The starting design is an antibody Fv modelled against the FAD assembly factor SdhE from Pseudomonadota. Every structure here is computed, and every verdict on binding comes from a prediction, not a measurement.

Target: MTEQLNRLRWRCRRGMLELDAWLEGFLDTAFGHLDPVEQAAFGRLVEQEDMDLYAWLTGQASPPAEFQAVIEKIRKVTSR

Starting design: VH: QVQLQQSGADLVRPGASVKLSCTASGFTITSVYMHWVKQRPEQGLEWIGRIFPADGDTKYAPKFQDKATLTADTSSNTAYLQLSSLTSEDTAVYYCGRIYYHSSWGQGTTLTVSS VL: DIVMTQSQKLMSTSVGDRVSITCKASQIVNNWLAWYQQKPGQSPKPLIYLASNRQTGVPDRFTGSGSGTDFTLTINNVQSDDLADYFCLQQYQLPYTFGAGTKLELK

This is the structural model for those sequences.
């Protein structure tokens, strides 16, 4: 768990204030409580491009189906 | 200190519905799955379902899909299990809790369905 | 549904002994396996998550091991306070399922 969390935390740091707050905030609060499918989806999500992540998290674009549930949880947990 | 306080024992008649509550202190239920489990001496432990209160994402074991309804009220930090069309098979102890990271369980609610 | 089998329903032991309780999944669950302890009249107490990580406050004499389908809870230097039922739980695939339990008692 700790090694996986450390790797994910490095991936969450994008250098964009809002993305960092969303992704790191979610990692620190809800990620460890997700099931294996959801954790794997978050792992793939943080590999996506910053502009796509931003558009999905702000609601400017719809995420791909595989990310819809995790994006919704990030938005609801971080309440931005 | 983390605690999950469940509602008290209940005695109900067949055919009725009941709503069991589970109030958390020491953590906020918003960002975790809250799970419900049924325990009977001869049937063991059975997972009923889970709810993620932040977005309302809810999943049920197939055998409970027409029996159980999970809800949550984040303002009162409380999760609920509603059981409908009660029969003697619903007589059991019901637990709520977190079942993975930082696992914690309530003290259980004994439900007795008797005519 | 994934069936979790605890083949030993009852194990007799003595204080100071080393005991191993097994749990086998009917399908691969990777390391998404938890162990719980339950004493009469009490709620289940969490012991182990992700097959091998102790929950906070669980003594070092409790050790979880295994991955995939075969899992073991080992209790070293059994104490009288360890006499209880022990359950495994898989959290890999819905619906989540418990083993039927292993009761640990004194000889």
């Amino acid at each position: 768990m700790t090694e996986q969390l450390n790797r994910l935390r490095w991936r969450c740091r994008r250098g964009m204030l809002e993305l960092d707050a969303w992704l790191e905030g979610f990692l620190d609060t809800a990620f460890g409580h997700l099931d294996p499918v959801e954790q794997a989806a978050f792992g793939r999500l943080v590999e996506q491009e910053d502009m796509d992540l931003y558009a999905w998290l702000t609601g400017q674009a719809s995420p791909p189906a595989e990310f819809q549930a995790v994006i919704e949880k990030i938005r609801k947990v971080t309440s931005r | 200190q983390v605690q999950l306080q469940q509602s008290g024992a209940d005695l109900v008649r067949p055919g009725a519905s009941v709503k069991l509550s589970c109030t958390a202190s020491g953590f906020t239920i918003t960002s975790v799955y809250m799970h419900w489990v049924k325990q009977r001496p001869e049937q063991g432990l059975e997972w009923i379902g889970r709810i993620f209160p932040a977005d309302g994402d809810t999943k049920y074991a197939p055998k409970f899909q027409d029996k159980a309804t999970l809800t949550a009220d984040t303002s009162s930090n409380t999760a609920y299990l509603q059981l409908s069309s009660l029969t003697s098979e619903d007589t059991a102890v019901y637990y709520c809790g977190r079942i993975y990271y930082h696992s914690s369980w309530g003290q259980g609610t004994t439900l007795t369905v008797s005519s | 549904d994934i069936v979790m089998t605890q083949s030993q329903k009852l194990m007799s032991t003595s204080v100071g002994d080393r005991v191993s309780i097994t749990c086998k999944a009917s399908q691969i669950v990777n390391n998404w396996l938890a162990w719980y302890q339950q004493k009469p009249g009490q709620s289940p107490k969490p012991l182990i998550y992700l097959a091998s990580n102790r929950q906070t406050g669980v003594p070092d004499r409790f050790t979880g091991s295994g991955s995939g389908t075969d899992f073991t809870l080992t209790i070293n230097n059994v104490q009288s306070d360890d006499l209880a039922d022990y359950f495994c739980l898989q959290q890999y695939q819905l619906p989540y399922t418990f083993g039927a339990g292993t009761k640990l008692e004194l000889k």

Numbering runs sequentially along each chain; binder residues carry VH or VL, and all others belong to the target. The Fv sits on a mostly helical surface. CDR-H1 and CDR-H3 meet at His33, while CDR-H2 lies against Lys73, Lys76 and Val77. VH Tyr33 hydrogen-bonds to Glu38, VH Arg50 pairs with Asp35, and the light chain covers Pro36 and reaches Met1.

## Candidate 1: VH Y100L

VH Tyr100, in CDR-H3, rests against Gly32. Where Y100L is made, predicted affinity climbs above that of the starting design. The leucine packs against His33 instead, so a smaller aliphatic side chain may fit better beside that ring. This becomes the current lead.

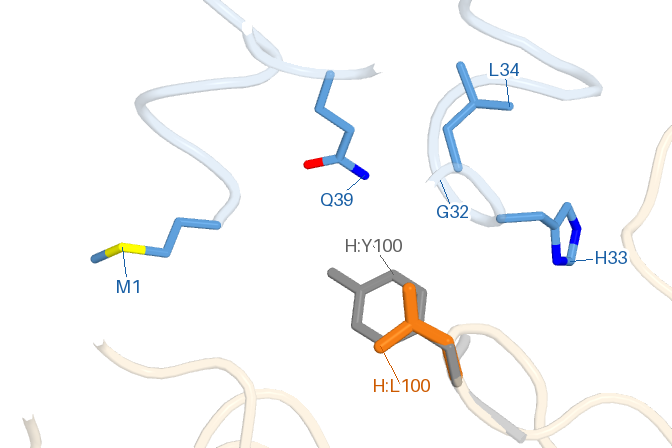
VH Y100L, with the old side chain gray, the new one orange, and target residues including Gly32 and His33 blue. These views use one predicted model apiece and draw its polar contacts as dashes; the discussion ignores those that don't recur across predictions.

## Candidate 2: VL Y92L

VL Tyr92, in CDR-L3, lies on Pro36. Engineered into the current lead, Y92L loosens predicted binding and is dropped. Leucine still reaches Pro36, but probably matches the proline ring less well than a flat aromatic face does.

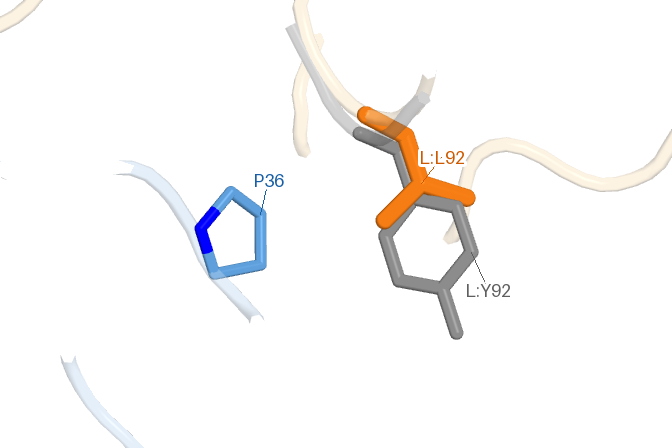
VL Y92L beside target Pro36.

## Candidate 3: VH D55N

VH Asp55, in CDR-H2, forms a salt bridge with Lys73 and packs against both it and Lys76. The modelled complex suggests that D55N weakens binding, so the lead stands. The Fv adopts a different pose, with the asparagine against Met1. Losing the negative charge plausibly releases the loop from the lysines.

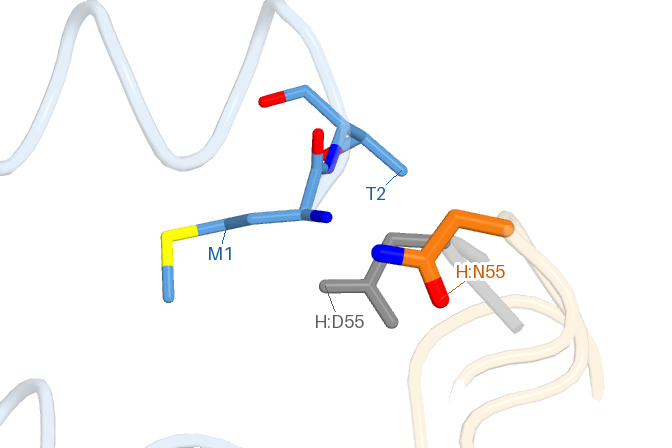
VH D55N near target Met1 and Thr2, with the old binder laid onto the new pose.

## Candidate 4: VL W32F

VL Trp32, in CDR-L1, spans Asp35, Pro36 and Gln39. W32F is predicted to make a far looser binder than the current lead, and tryptophan stays. Phenylalanine keeps only Pro36, apparently because its smaller ring cannot cover the whole patch.

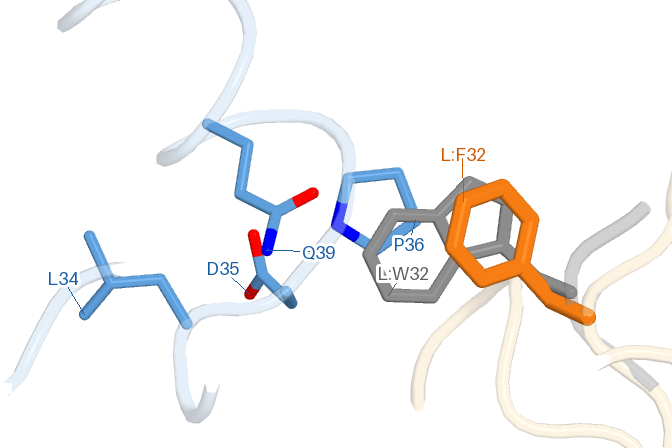
VL W32F with target Leu34, Asp35, Pro36 and Gln39.

## Candidate 5: VH F52Y

VH Phe52, in CDR-H2, nestles among Ala30, Lys73 and Val77. The F52Y variant is computed to be a much worse binder than the current lead and is set aside. No reliable pose emerges, so its contacts cannot be read. The added hydroxyl may be hard to accommodate on this largely nonpolar patch.

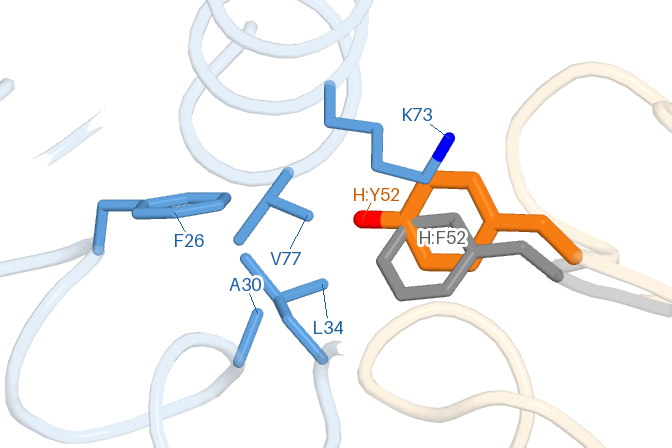
VH F52Y laid onto the earlier pose, with target residues including Ala30, Lys73 and Val77.

## Candidate 6: VH V32T

VH Val32, in CDR-H1, sits against His33. With V32T, predicted affinity rises. Threonine has nearly the shape of valine, and it keeps the packing while adding a hydrogen bond to His33. That bond seems to outweigh the loss of contact between neighbouring VH Ser31 and Val77. The substitution joins VH Y100L in the lead.

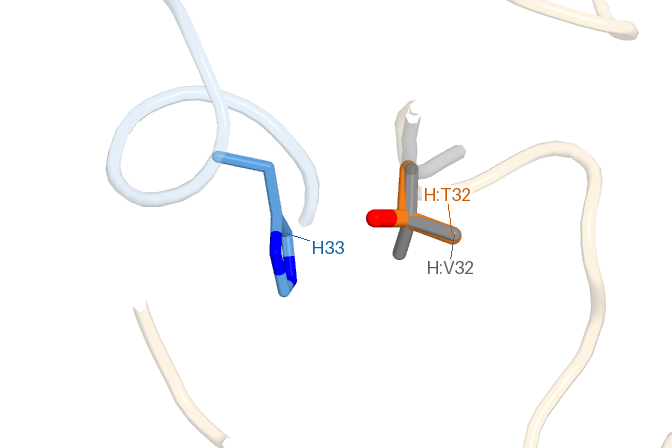
VH V32T beside target His33.

## Candidate 7: VL Q91A

VL Gln91, in CDR-L3, only grazes Pro36. Introduced into the current lead, Q91A tightens modelled binding and is carried forward. Alanine is just as marginal to Pro36, so the contacts do not explain the gain.

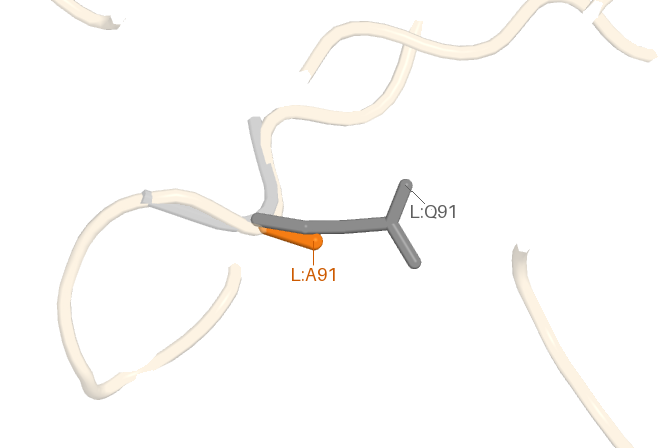
VL Q91A, with no target residue close enough to draw.

## Candidate 8: VH M34I

VH Met34, in CDR-H1, has no consistent contact with the target. The modelled complex suggests that M34I leaves binding about the same, and the lead keeps methionine. Isoleucine also fails to engage the target, as expected of a position that usually faces into the antibody domain.

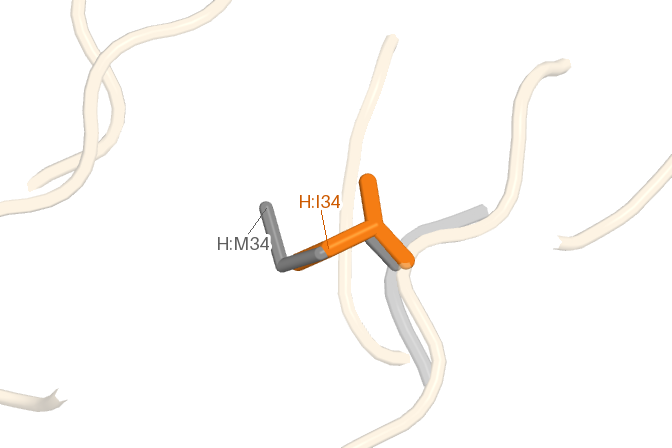
VH M34I, with no target residue near enough to show.

## Candidate 9: VH R50A

VH Arg50, in CDR-H2, lies against Asp35 and forms a salt bridge with it. R50A is expected to make the Fv a far looser binder, and it is discarded. The variant cannot be placed on the target with confidence. Alanine has neither the charge nor the reach to pair with Asp35, which suggests that this bridge anchors the complex.

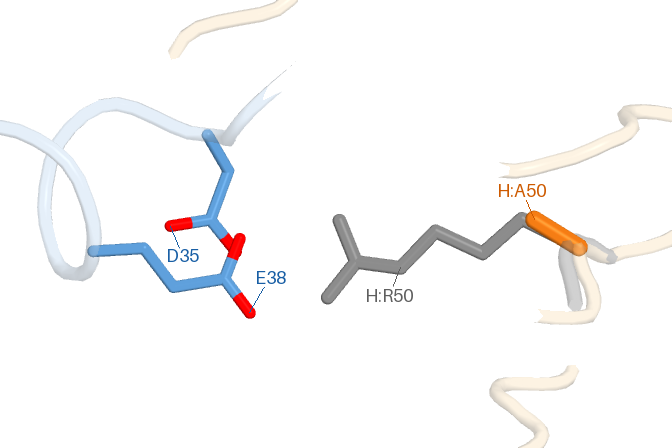
VH R50A laid onto the earlier pose, with target Asp35 and Glu38.

## Candidate 10: VL Y49W

VL Tyr49 is a framework residue with no lasting hold on the target. The Y49W variant is predicted to bind about as well as the current lead and is not adopted. The larger ring reaches Met1, but contact with a probably mobile chain end may be worth little.

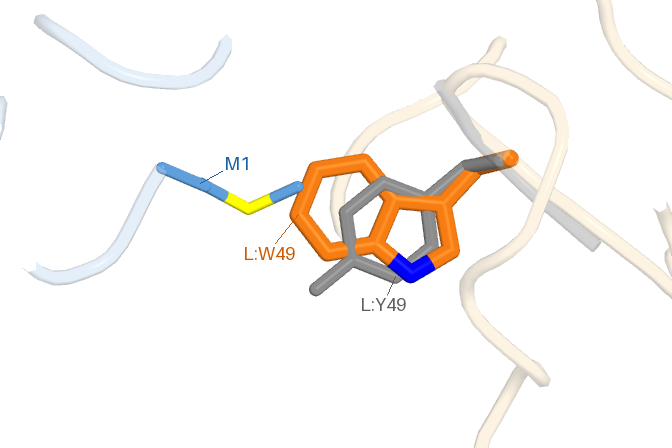
VL Y49W beside target Met1.

## Candidate 11: VL A91G

VL Ala91 lies at the fringe of Pro36. Where A91G is made, computed affinity is essentially preserved, and alanine remains. Glycine likewise just brushes the proline, so the methyl group appears to contribute little.

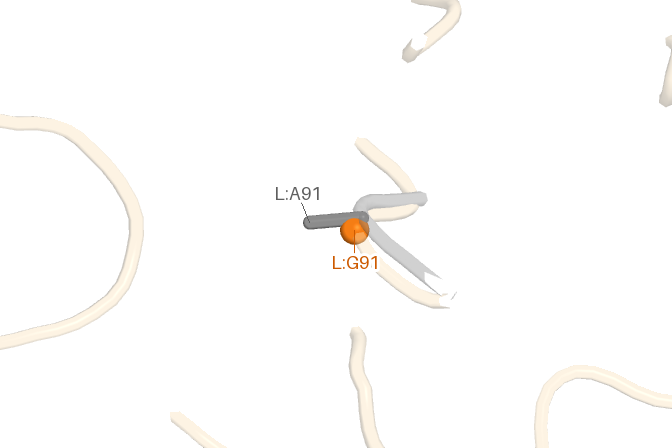
VL A91G, with no target residue within drawing range.

## Candidate 12: VL Y92W

VL Tyr92 still covers Pro36. Built into the current lead, Y92W roughly maintains predicted binding, so tyrosine is retained. Tryptophan rests on the same proline. Together with the leucine result, this suggests that an aromatic face matters here and that extra ring area adds little.

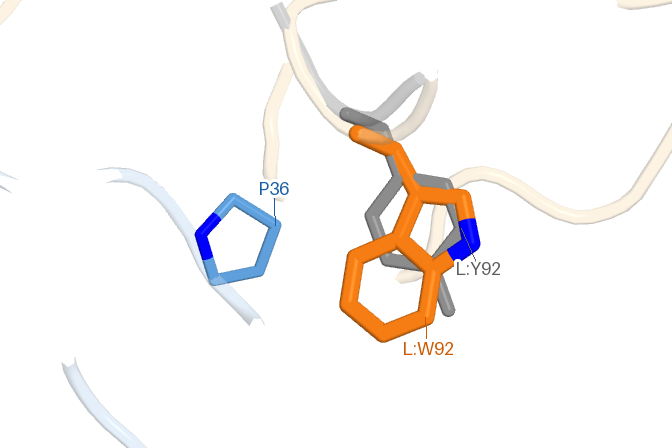
VL Y92W beside target Pro36.

## Candidate 13: VH Y101F

VH Tyr101, in CDR-H3, packs against Gly32 and His33 and has a backbone hydrogen bond with His33. The modelled complex suggests that Y101F sharply weakens binding, and the lead is unchanged. The pose shifts, placing phenylalanine among Ala30, His33, Leu34, Lys73 and Val77, without the hydrogen bond. The hydroxyl may help hold the loop in register, with the bare ring drifting toward more hydrophobic surface.

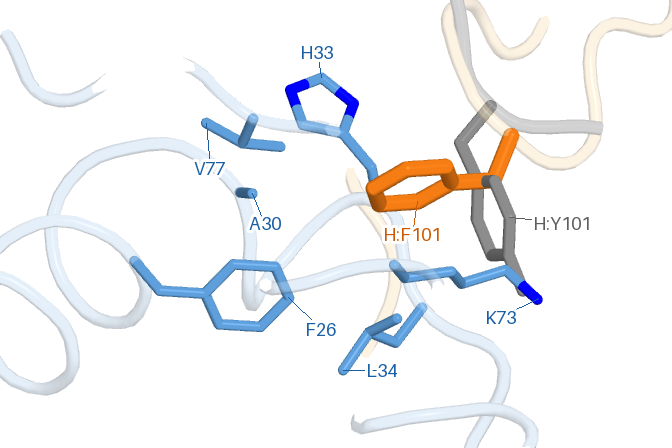
VH Y101F with the old binder laid onto the new pose, among target residues including Ala30, His33, Leu34, Lys73 and Val77.

## Candidate 14: VH D57Y

VH Asp57, in CDR-H2, forms a salt bridge with Lys73 but also sits near the like-charged Glu38. D57Y is predicted to give a looser binder and is not kept. Tyrosine only skims Lys73, and VH Asp55 loses its packing against Lys73 and Lys76. The bridge, and the support it may give the loop, seem worth more than relief from Glu38.

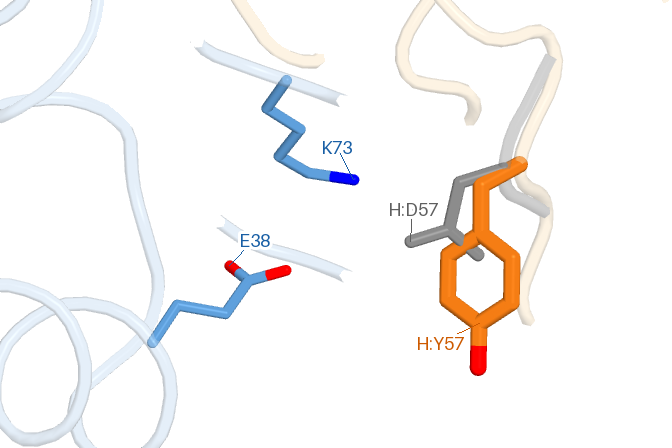
VH D57Y with target Glu38 and Lys73.

## Candidate 15: VH H102R

VH His102, in CDR-H3, makes glancing contact with His33. The H102R variant is modelled as about as good a binder as the current lead, which stays as it is. Arginine brushes Asp28 and His33 but forms no salt bridge, probably leaving it too peripheral to matter.

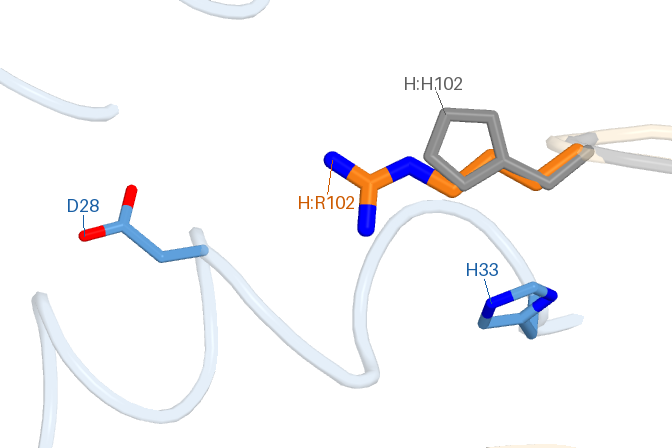
VH H102R with target Asp28 and His33.

## Candidate 16: VH F52V

In the current lead, VH Phe52 presses on Lys73 and Val77. With F52V, predicted affinity falls steeply, and phenylalanine stays. The variant has no dependable pose. Valine may be too short to fill the space, and since tyrosine also fares badly, the site appears selective for both size and polarity.

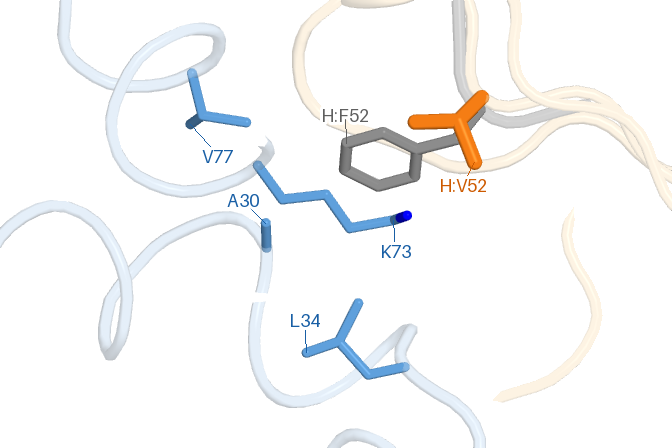
VH F52V laid onto the earlier pose, with target Ala30, Leu34, Lys73 and Val77.

## Candidate 17: VH D55Y

VH Asp55 lies against Lys73 and Lys76, pairing its charge with Lys73. Engineered into the current lead, D55Y loosens computed binding and is left out. Tyrosine packs against Glu72 and Lys73, and VH Tyr33 gains a hydrogen bond to Lys73. As with asparagine, the salt bridge is gone, and the new contacts apparently do not make up for it.

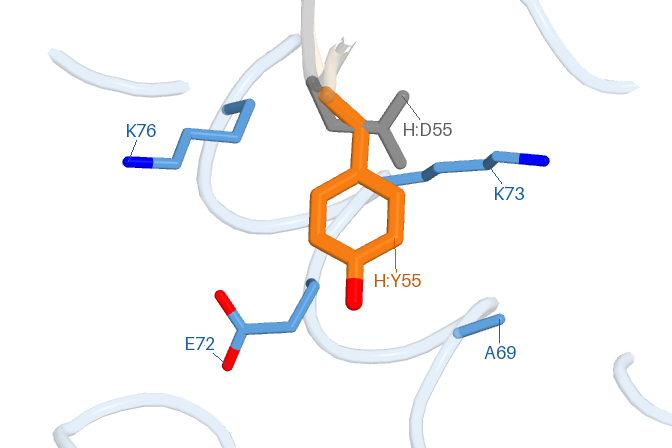
VH D55Y with target Ala69, Glu72, Lys73 and Lys76.

## Candidate 18: VH R98Y

VH Arg98, at the base of CDR-H3, scarcely reaches His33. The modelled complex suggests that R98Y greatly weakens binding, so arginine is kept. Tyrosine makes no stable target contact, and VH Tyr101 loses both its packing and its backbone hydrogen bond with His33. The effect is probably indirect, through the shape of the loop.

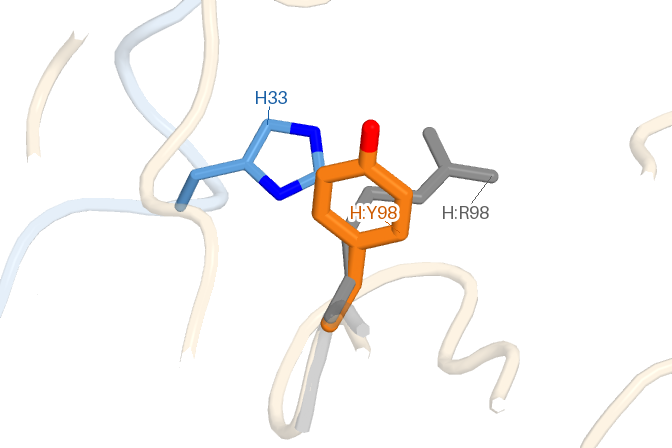
VH R98Y with target His33.

## The resulting design

The best design is candidate 7, which carries VH V32T/Y100L and VL Q91A. It is predicted to bind far better than the start, and its interface is modelled with confidence.

Final design: VH: QVQLQQSGADLVRPGASVKLSCTASGFTITSTYMHWVKQRPEQGLEWIGRIFPADGDTKYAPKFQDKATLTADTSSNTAYLQLSSLTSEDTAVYYCGRILYHSSWGQGTTLTVSS VL: DIVMTQSQKLMSTSVGDRVSITCKASQIVNNWLAWYQQKPGQSPKPLIYLASNRQTGVPDRFTGSGSGTDFTLTINNVQSDDLADYFCLQAYQLPYTFGAGTKLELK

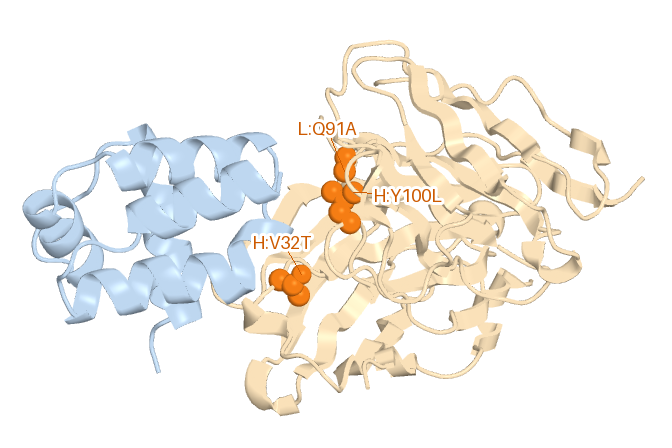
The final complex, with the target pale blue, the binder pale orange and the side chains that differ from the start as orange spheres.

## What this target wants from a binder

Around His33, the predictions favor a small hydrogen-bonding threonine at VH 32 and tyrosine at VH 101, with VH Arg98 probably supporting the loop. They prefer leucine to tyrosine at VH 100, although that leucine is not among the final design's main contacts.

Along Lys73, Lys76 and Val77, they favor phenylalanine at VH 52 and aspartates at VH 55 and VH 57. The stretch from Asp35 to Gln39 is best met by the positive charge of VH Arg50, the broad ring of VL Trp32 and an aromatic residue at VL 92, with alanine or glycine at VL 91. VH Tyr33 also engages Leu34 and Glu38, though no substitution tests it.

The substitutions at peripheral VH 34, VH 102 and VL 49 make little predicted difference. The changes to avoid are removing a salt bridge, shrinking the aromatic side chains over Pro36 or Val77, adding a hydroxyl at VH 52 and taking one away at VH 101.